Q: The target is lipoprotein NlpC from Gammaproteobacteria, possibly a single domain of it: MRMGLLFVVLLLVGCSHRAPPVNGRLSDSITVIAQLNDQLGSWRGTPYRYGGMSRKGVDCSGFVYLTFRDKFDLQLPRSTAAQSDIGTRISKEDLLPGDLVFFRTGSGENGLHVGIYDTDNAFIHASTSQGVIRSSLDNVYWRKVFWQARRI

The starting minibinder is: QNKYEKKLEEVEEFMKFAKELSGTPEEAYEKAKEYVKSKGLEDEFYKFYKELLEEIEEEGEIDEDVVQGYMDAFADFLMYRAHKELEKELAQQ

Structure prediction before any mutation:
């Protein structure tokens, strides 16, 4: 009885990080998706501005910082480089809504760019060309410059 | 005013071009390439993103995904050029 209960608890806690979502995780993912859609709806088209932290202009890590503060009540580091070092490294096939996706574009601070994964192999971010938008990880450019992903 | 601000103006000008870009994917791609050429940046951009641009040229079919990727790559290239000017100016202080 005790050994069987311990194995069940360990399987529920320890092994689920890489498995498909179970009932509770699906509910959490739905909430995260709704919050990211709301953020995108409010911020869409906000122009890119290096160092920006407002609706008049925002950079990639600034958009991530504000999103996590305002939607998830989490304070992340402000810079892209610092954001790339937090949390747990996640393989591209294991992405869940809210994971951070990082790119080596050469253009941003330290040559790095960051977005927030939502669904359907897509992410929201402040792009240099279009400001705050949703882009695809399957895009010819974004797949080429993809670096890593992180779960907070 | 200075070289950094001039490069930022080039980025902003491209953002306006990108926002107004229209037509079929093939037409938009040709307009984007003409824009790059008109700025005298075709060779420099090619060297910066060689593998990407070779992959696009080899596909043969131009869809919205290709146009978006080309535009995003060029915007990031222009911003890289601006950041390099900023680095030079800060090093002079």
């Amino acid at each position: 009885m005790r050994m069987g209960l311990l194995f069940v608890v360990l399987l529920l806690v320890g092994c689920s990080h890489r498995a498909p979502p179970v009932n509770g995780r699906l509910s959490d993912s739905i909430t995260v998706i709704a919050q990211l859609n709301d953020q995108l709806g409010s911020w869409r088209g906000t122009p890119y501005r290096y160092g920006g932290m407002s609706r008049k202009g925002v950079d990639c890590s600034g958009f991530v910082y504000l999103t996590f503060r305002d939607k998830f009540d989490l304070q992340l580091p402000r810079s892209t480089a610092a954001q790339s070092d937090i949390g747990t490294r996640i393989s591209k096939e294991d992405l869940l809504p809210g994971d951070l996706v990082f790119f080596r574009t050469g253009s941003g601070e330290n040559g790095l760019h960051v977005g927030i994964y939502d669904t359907d192999n897509a992410f929201i971010h402040a792009s240099t060309s279009q400001g705050v938008i949703r882009s695809s990880l399957d895009n010819v450019y974004w797949r080429k410059v993809f670096w890593q992903a992180r779960r907070i | 005013q200075n070289k950094y601000e001039k490069k930022l103006e080039e980025v902003e000008e491209f953002m306006k071009f990108a926002k107004e870009l229209s037509g079929t994917p093939e037409e938009a791609y040709e307009k984007a390439k003409e824009y790059v050429k008109s700025k005298g940046l075709e060779d420099e951009f090619y060297k910066f993103y060689k593998e990407l641009l070779e992959e696009i040229e080899e596909e043969g079919e131009i869809d919205e995904d290709v146009v978006q990727g080309y535009m995003d790559a060029f915007a990031d290239f222009l911003m890289y050029r601006a950041h390099k000017e900023l680095e030079k100016e800060l090093a002079q202080q």

A: Every structure and outcome here is a computed prediction, not an experimental measurement.

Q: Is the variant with p.Asp76Leu and p.His83Tyr, both in binder helix 5, predicted to be the better binder?

A: No, it is predicted to be far worse, with no reliable placement on the target. Asp76 originally hydrogen-bonds to the target's Ser107, Thr128 and Tyr141, while His83 touches its Tyr50, Ser107 and Gly108. Leucine cannot supply those side-chain hydrogen bonds, a plausible cause, though the two replacements are not separated.

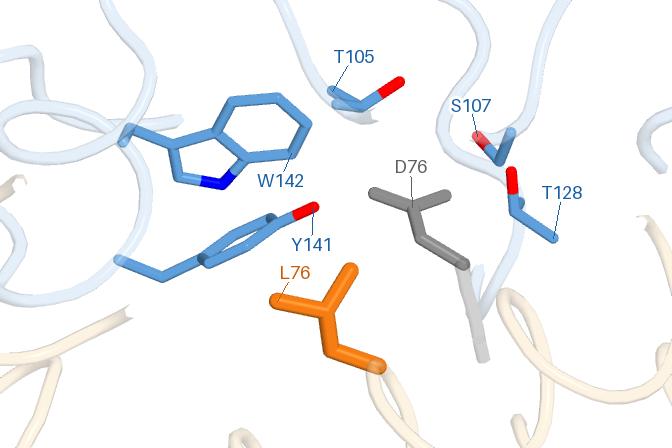
The p.Asp76Leu variant overlaid on the earlier pose near target Ser107, Thr128 and Tyr141, with the old side chain gray, the new one orange and target residues blue. Only one of the repeated predictions is pictured each time, with dashes for its possible hydrogen bonds; the text counts only contacts that most of the models share.

Q: Would p.Ala75Leu, in the same helix, outcompete the running best?

A: No, it would be expected to lose badly, and its position on the target is uncertain. Ala75 rests against the target's loop residues Thr128 and Ser129, where there is probably little room beyond a methyl group.

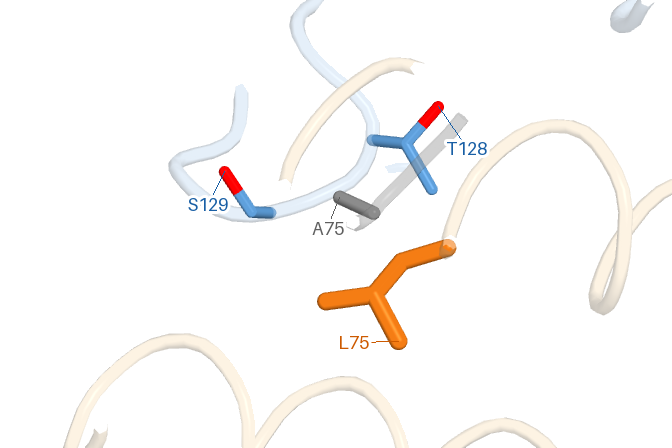
The p.Ala75Leu replacement beside target Thr128 and Ser129.

Q: Does pairing p.Ala75Tyr with p.Tyr80Phe, also in helix 5, improve binding?

A: No, the prediction is a large regression. Tyr75 adds a hydrogen bond to the target's Thr128 backbone, but Phe80 only grazes target Gly106, where tyrosine lay against both Gly106 and Ser107. Binder Tyr49 and Asp72 also lose hydrogen bonds to target Tyr141 and Trp142. Crowding at 75 would fit the leucine result, though either replacement could contribute.

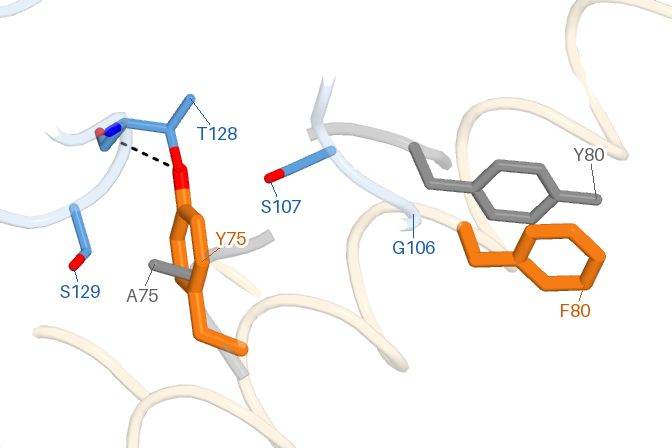
The p.Ala75Tyr and p.Tyr80Phe replacements with target Gly106, Ser107, Thr128 and Ser129.

Q: With p.Tyr49Val, in a binder loop, would the binder hold on more firmly?

A: No, about as firmly as before in the model. Tyr49 hydrogen-bonds to the target's Thr105 backbone and Tyr141, whereas valine makes no lasting contact. Binder Glu55 gains packing against target Lys144. The tyrosine's bonds appear dispensable, and the starting design remains the running best.

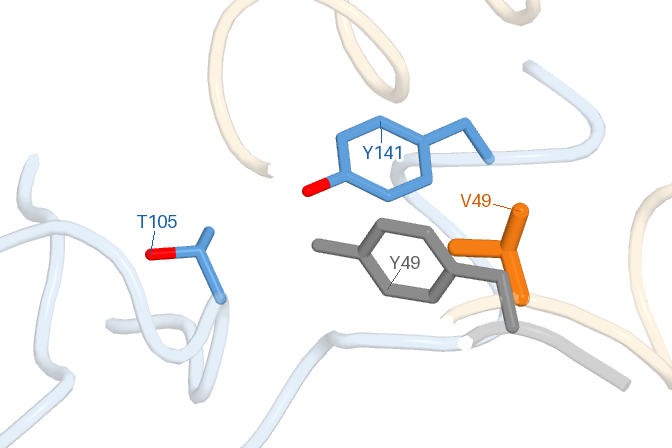
The p.Tyr49Val replacement near target Thr105 and Tyr141.

Q: Tell me whether p.Met15Gln, in helix 1, leaves binding better or worse.

A: Better, by prediction, so it becomes the running best. Methionine simply leans on the target's Thr128, while glutamine hydrogen-bonds to the backbone of both Tyr48 and Thr128. An amide may suit these exposed backbone groups, even though binder His83 loses its bond to target Ser107.

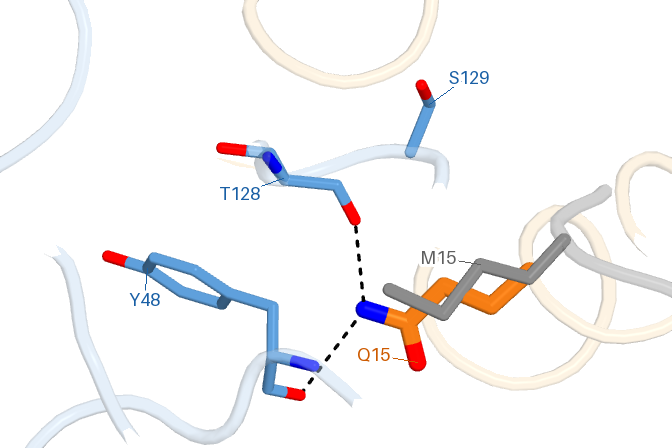
The p.Met15Gln replacement beside target Tyr48 and Thr128.

Q: Is p.Tyr80His, in helix 5, predicted to give the better binder?

A: No, it is predicted to be comparable and is not kept. In the running best, Tyr80 lies against the target's Gly106. Histidine touches Gly106 and Ser107 and hydrogen-bonds to the Gly106 backbone. Either polar ring seems to suit this loop.

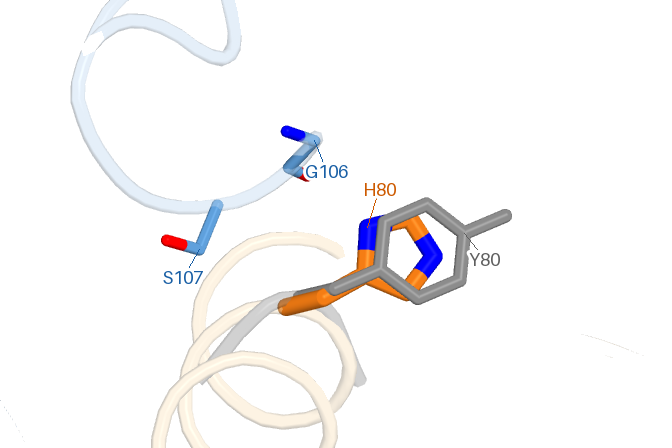
The p.Tyr80His replacement beside target Gly106 and Ser107.

Q: Would p.Tyr4Phe in helix 1, together with p.His83Lys in helix 5, outcompete the running best?

A: Yes, plausibly it would, and both are carried forward. Phe4 settles against the target's Tyr50, which Tyr4 only brushes. Lys83 keeps histidine's contact with Tyr50 and trades target Gly108 for Asn110. Binder Met79 shifts from target Ser107 to Tyr50, and Asp72 gains a hydrogen bond to target Ser127. Fuller burial of the Tyr50 ring may explain the gain, but neither replacement can be credited alone.

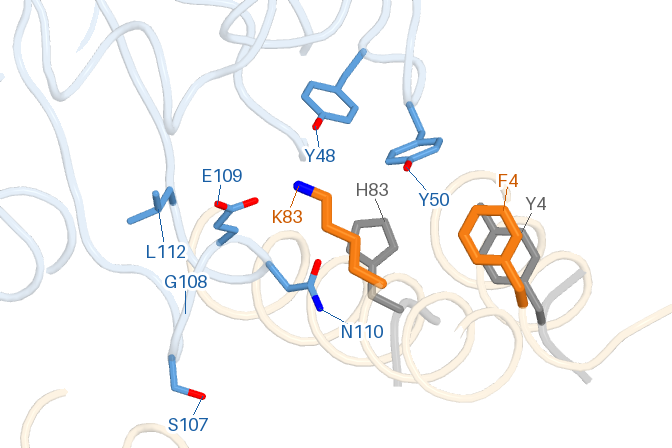
The p.His83Lys and p.Tyr4Phe replacements around target Tyr50, Gly108 and Asn110.

Q: Does p.Gln15Trp, combined with p.Phe48Asn in helix 3, represent an improvement?

A: No, a large predicted regression. Trp15 rests on the target's Pro47 and gives up both of glutamine's backbone bonds. Asn48 loses the contact that binder Phe48 makes with target Gly106, and binder Tyr49 loses its bond to target Tyr141. Added bulk at 15, lost packing at 48, or both could be responsible.

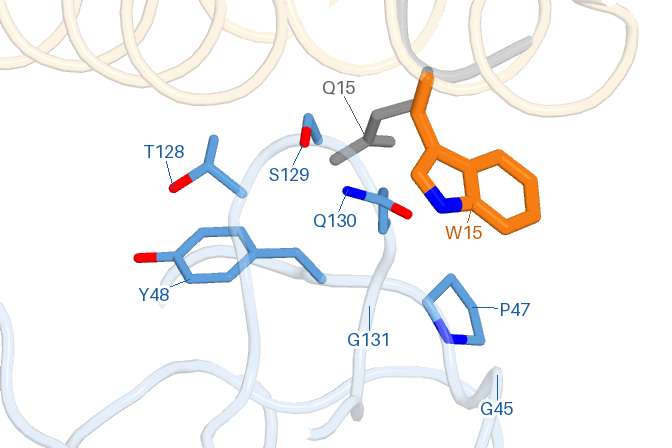
The p.Gln15Trp replacement near target Pro47, Tyr48 and Thr128.

Q: Would p.Leu86Phe, late in helix 5, give a firmer hold?

A: No, the modelled hold is about as firm as before, and leucine stays. Leu86 touches the target's Tyr50, while phenylalanine finds no consistent partner. That suggests a peripheral contact of little weight.

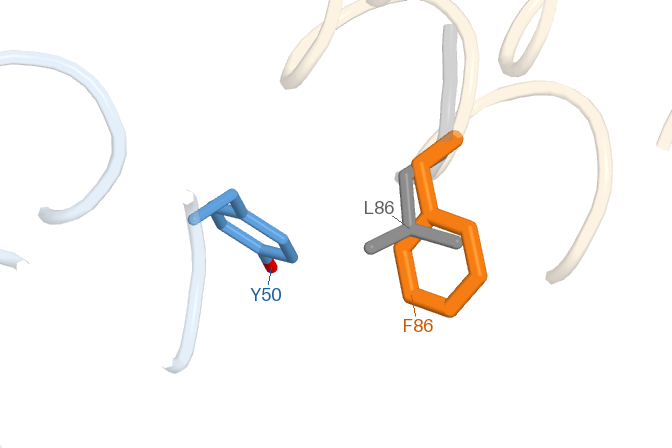
The p.Leu86Phe replacement near target Tyr50.

Q: Does p.Gly69Ile, in helix 5, leave binding better or worse?

A: Far worse, as predicted, with no dependable binding arrangement. Gly69 just skims the target's Asn139, Val140 and Tyr141. Having no side chain probably lets the helix approach closely, and a branched one would obstruct that.

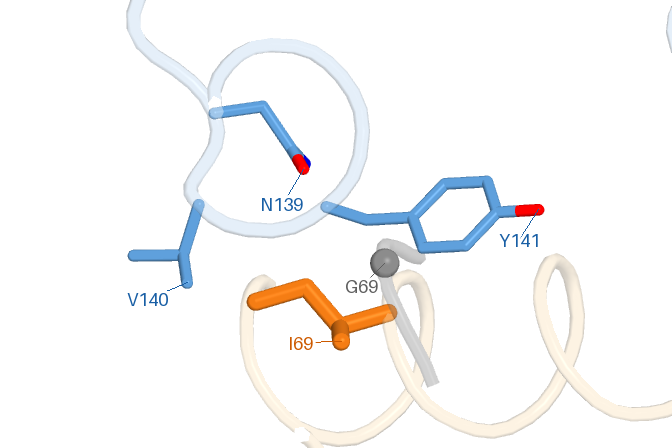
The p.Gly69Ile replacement facing target Asn139, Val140 and Tyr141.

Q: Is the variant with p.Gln15Met and p.Gly69Ala predicted to be the better binder?

A: No, it is predicted to be far worse. Met15 exchanges the backbone hydrogen bonds for glancing contacts with target Tyr48, Thr128 and Ser129. Ala69 presses against target Tyr141, while binder Asp65 loses a hydrogen bond and packing with target Asn139. Even a methyl group may wedge the surfaces apart, although this pair alone cannot show that.

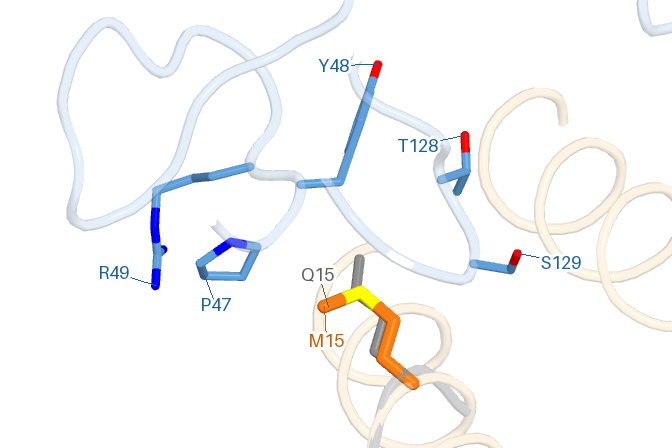
The p.Gln15Met replacement near target Tyr48, Thr128 and Ser129.

Q: Would p.Leu52Val, in helix 4, outcompete the running best?

A: No, it would likely lose by a wide margin. Leu52 nestles against Val140, Tyr141 and Lys144 on a target helix. Valine keeps the latter two but misses Val140. It is probably too short to fill this hydrophobic patch, and it also favors helices less.

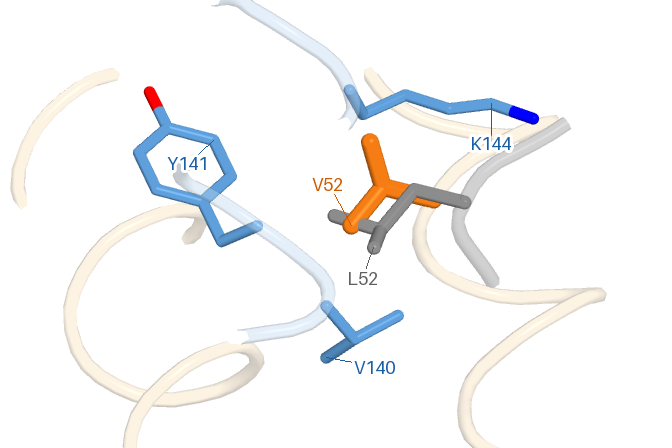
The p.Leu52Val replacement against target Val140, Tyr141 and Lys144.

Q: Does p.Gln15Met on its own improve binding?

A: No, computed binding is neither better nor worse, so glutamine stays. Methionine packs against the target's Tyr48 and Thr128 instead of bonding to their backbone. Glutamine's earlier advantage does not reappear in this background, and the contacts don't say why. The result also points to p.Gly69Ala as the main liability in the earlier pair.

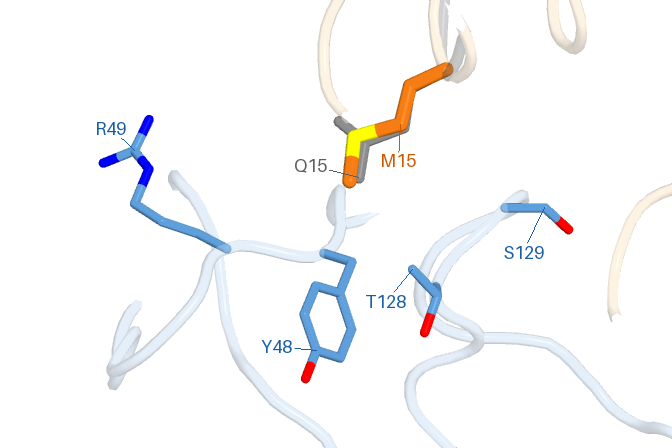
The p.Gln15Met replacement beside target Tyr48 and Thr128.

Q: With p.Leu52Phe, would the binder hold on more firmly?

A: No, far less firmly in the prediction. Phe52 leaves the target's Val140, Tyr141 and Lys144 and meets Tyr50 instead, while binder Asp65 loses its backbone bond to target Asn139. The binder appears to have repositioned, perhaps because the ring does not fit leucine's space.

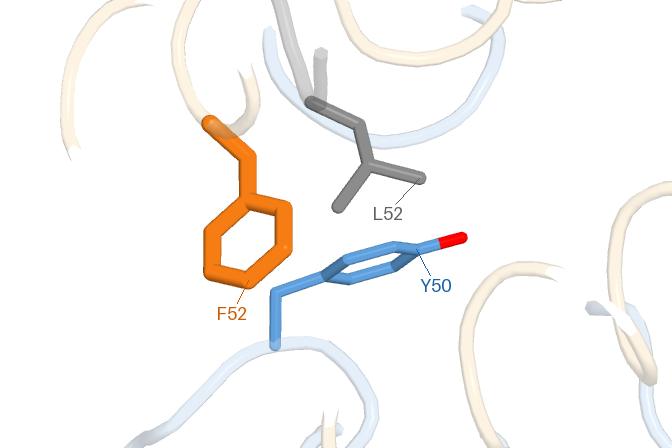
The p.Leu52Phe replacement near target Tyr50, with the old binder overlaid on the new pose.

Q: Tell me how p.Glu87Tyr, near the end of helix 5, leaves binding.

A: About equal in the model, so it is not adopted. Glutamate hydrogen-bonds to the target's Asn110, and tyrosine lies against that residue instead. This edge of the interface seems to accept either kind of contact.

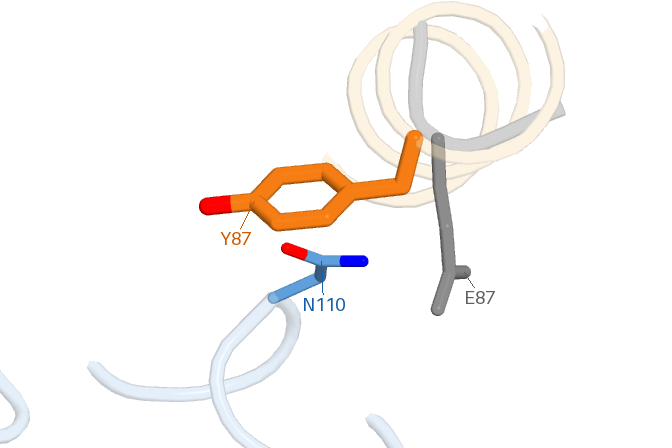
The p.Glu87Tyr replacement beside target Asn110.

Q: Is p.Gln15Glu predicted to make the better binder?

A: No, it is predicted to be comparable, and the running best stands. Glu15 keeps a backbone bond to target Tyr48, loses the one to Thr128, touches Pro47 and Ser129, and forms a salt bridge with Arg49. Binder Glu12 also pairs with target Arg49, and binder Leu8 reaches target Tyr50. Exposed salt bridges often yield little once the cost of shedding water is paid, which may apply here.

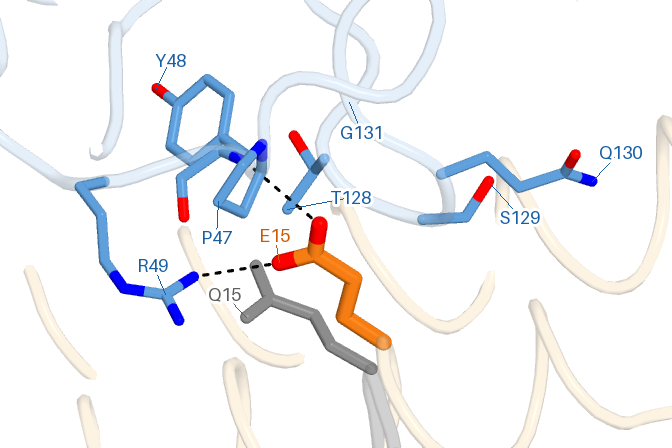
The p.Gln15Glu replacement among target Pro47, Tyr48, Arg49 and Ser129.

Q: Would p.Leu52Ser outcompete the running best?

A: No, it would be expected to lose heavily, with no trustworthy fit to the target. A small polar serine probably cannot cover target Val140, Tyr141 and Lys144 as leucine does. Together with valine and phenylalanine, this suggests that the site needs both hydrophobicity and a particular shape.

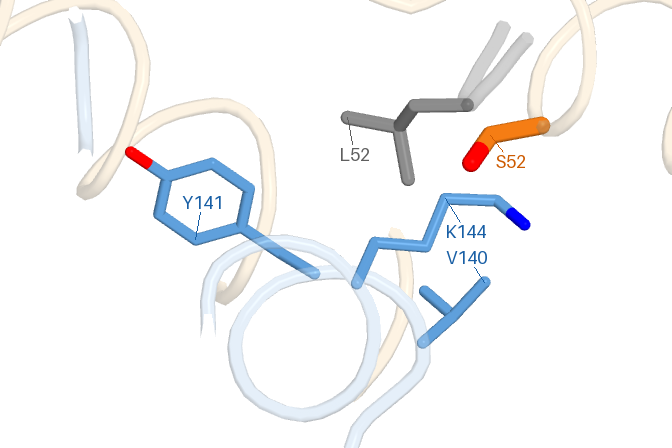
The p.Leu52Ser variant overlaid on the earlier pose, near target Val140, Tyr141 and Lys144.

Q: Does p.Glu55Trp, in helix 4, represent an improvement?

A: No, predicted binding is about the same, and it is not kept. Tryptophan retains contact with the target's Val140 but gives up glutamate's salt bridges to Arg143 and Lys144. Elsewhere, binder Glu12 gains one with target Arg49. The original charge pairs appear replaceable.

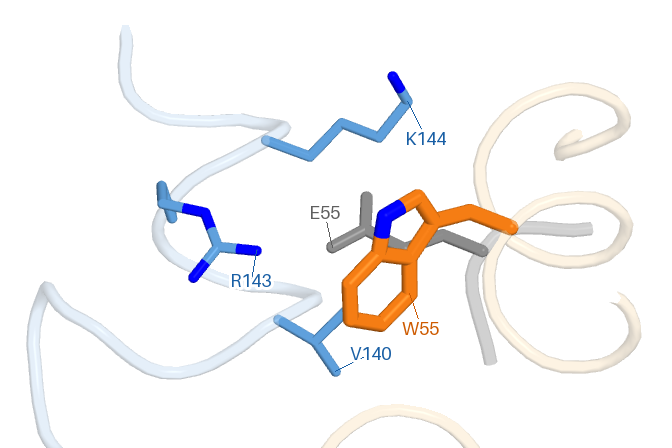
The p.Glu55Trp replacement beside target Val140, Arg143 and Lys144.

Q: Which design is best overall?

A: The one carrying p.Tyr4Phe, p.Met15Gln and p.His83Lys. It has a confidently modelled interface and is predicted to bind far better than the start: QNKFEKKLEEVEEFQKFAKELSGTPEEAYEKAKEYVKSKGLEDEFYKFYKELLEEIEEEGEIDEDVVQGYMDAFADFLMYRAKKELEKELAQQ

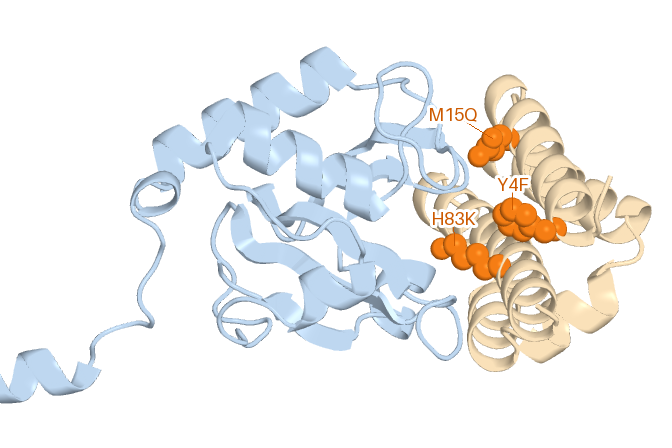
The whole final complex, with the target pale blue, the binder pale orange and side chains that differ from the start as orange spheres.

Q: What does this target want from a binder?

A: The predictions favor a close-fitting helix 5, with glycine at binder position 69 facing target Asn139 to Tyr141, and alanine at 75 against target Thr128 and Ser129. Around these, binder Asp65 hydrogen-bonds to target Asn139, Asp72 to Ser127, Ser129 and Trp142, and Asp76 to Thr128 and Tyr141. That polar network looks worth preserving, although no aspartate is replaced on its own.

On one flank, the predictions favor leucine at binder position 52 against target Val140, Tyr141 and Lys144. On the other, they favor Phe4 and Lys83 as a pair, joining binder Met79 around target Tyr50. Position 15 suits a slender side chain: glutamine bonds to the target's backbone, but methionine and glutamate match it in the final background.

Binder positions 49, 55, 80, 86 and 87 each tolerate the single replacement tried, without gain. The predictions argue against any side chain at 69, bulk at 75, and a smaller, polar or aromatic residue at 52.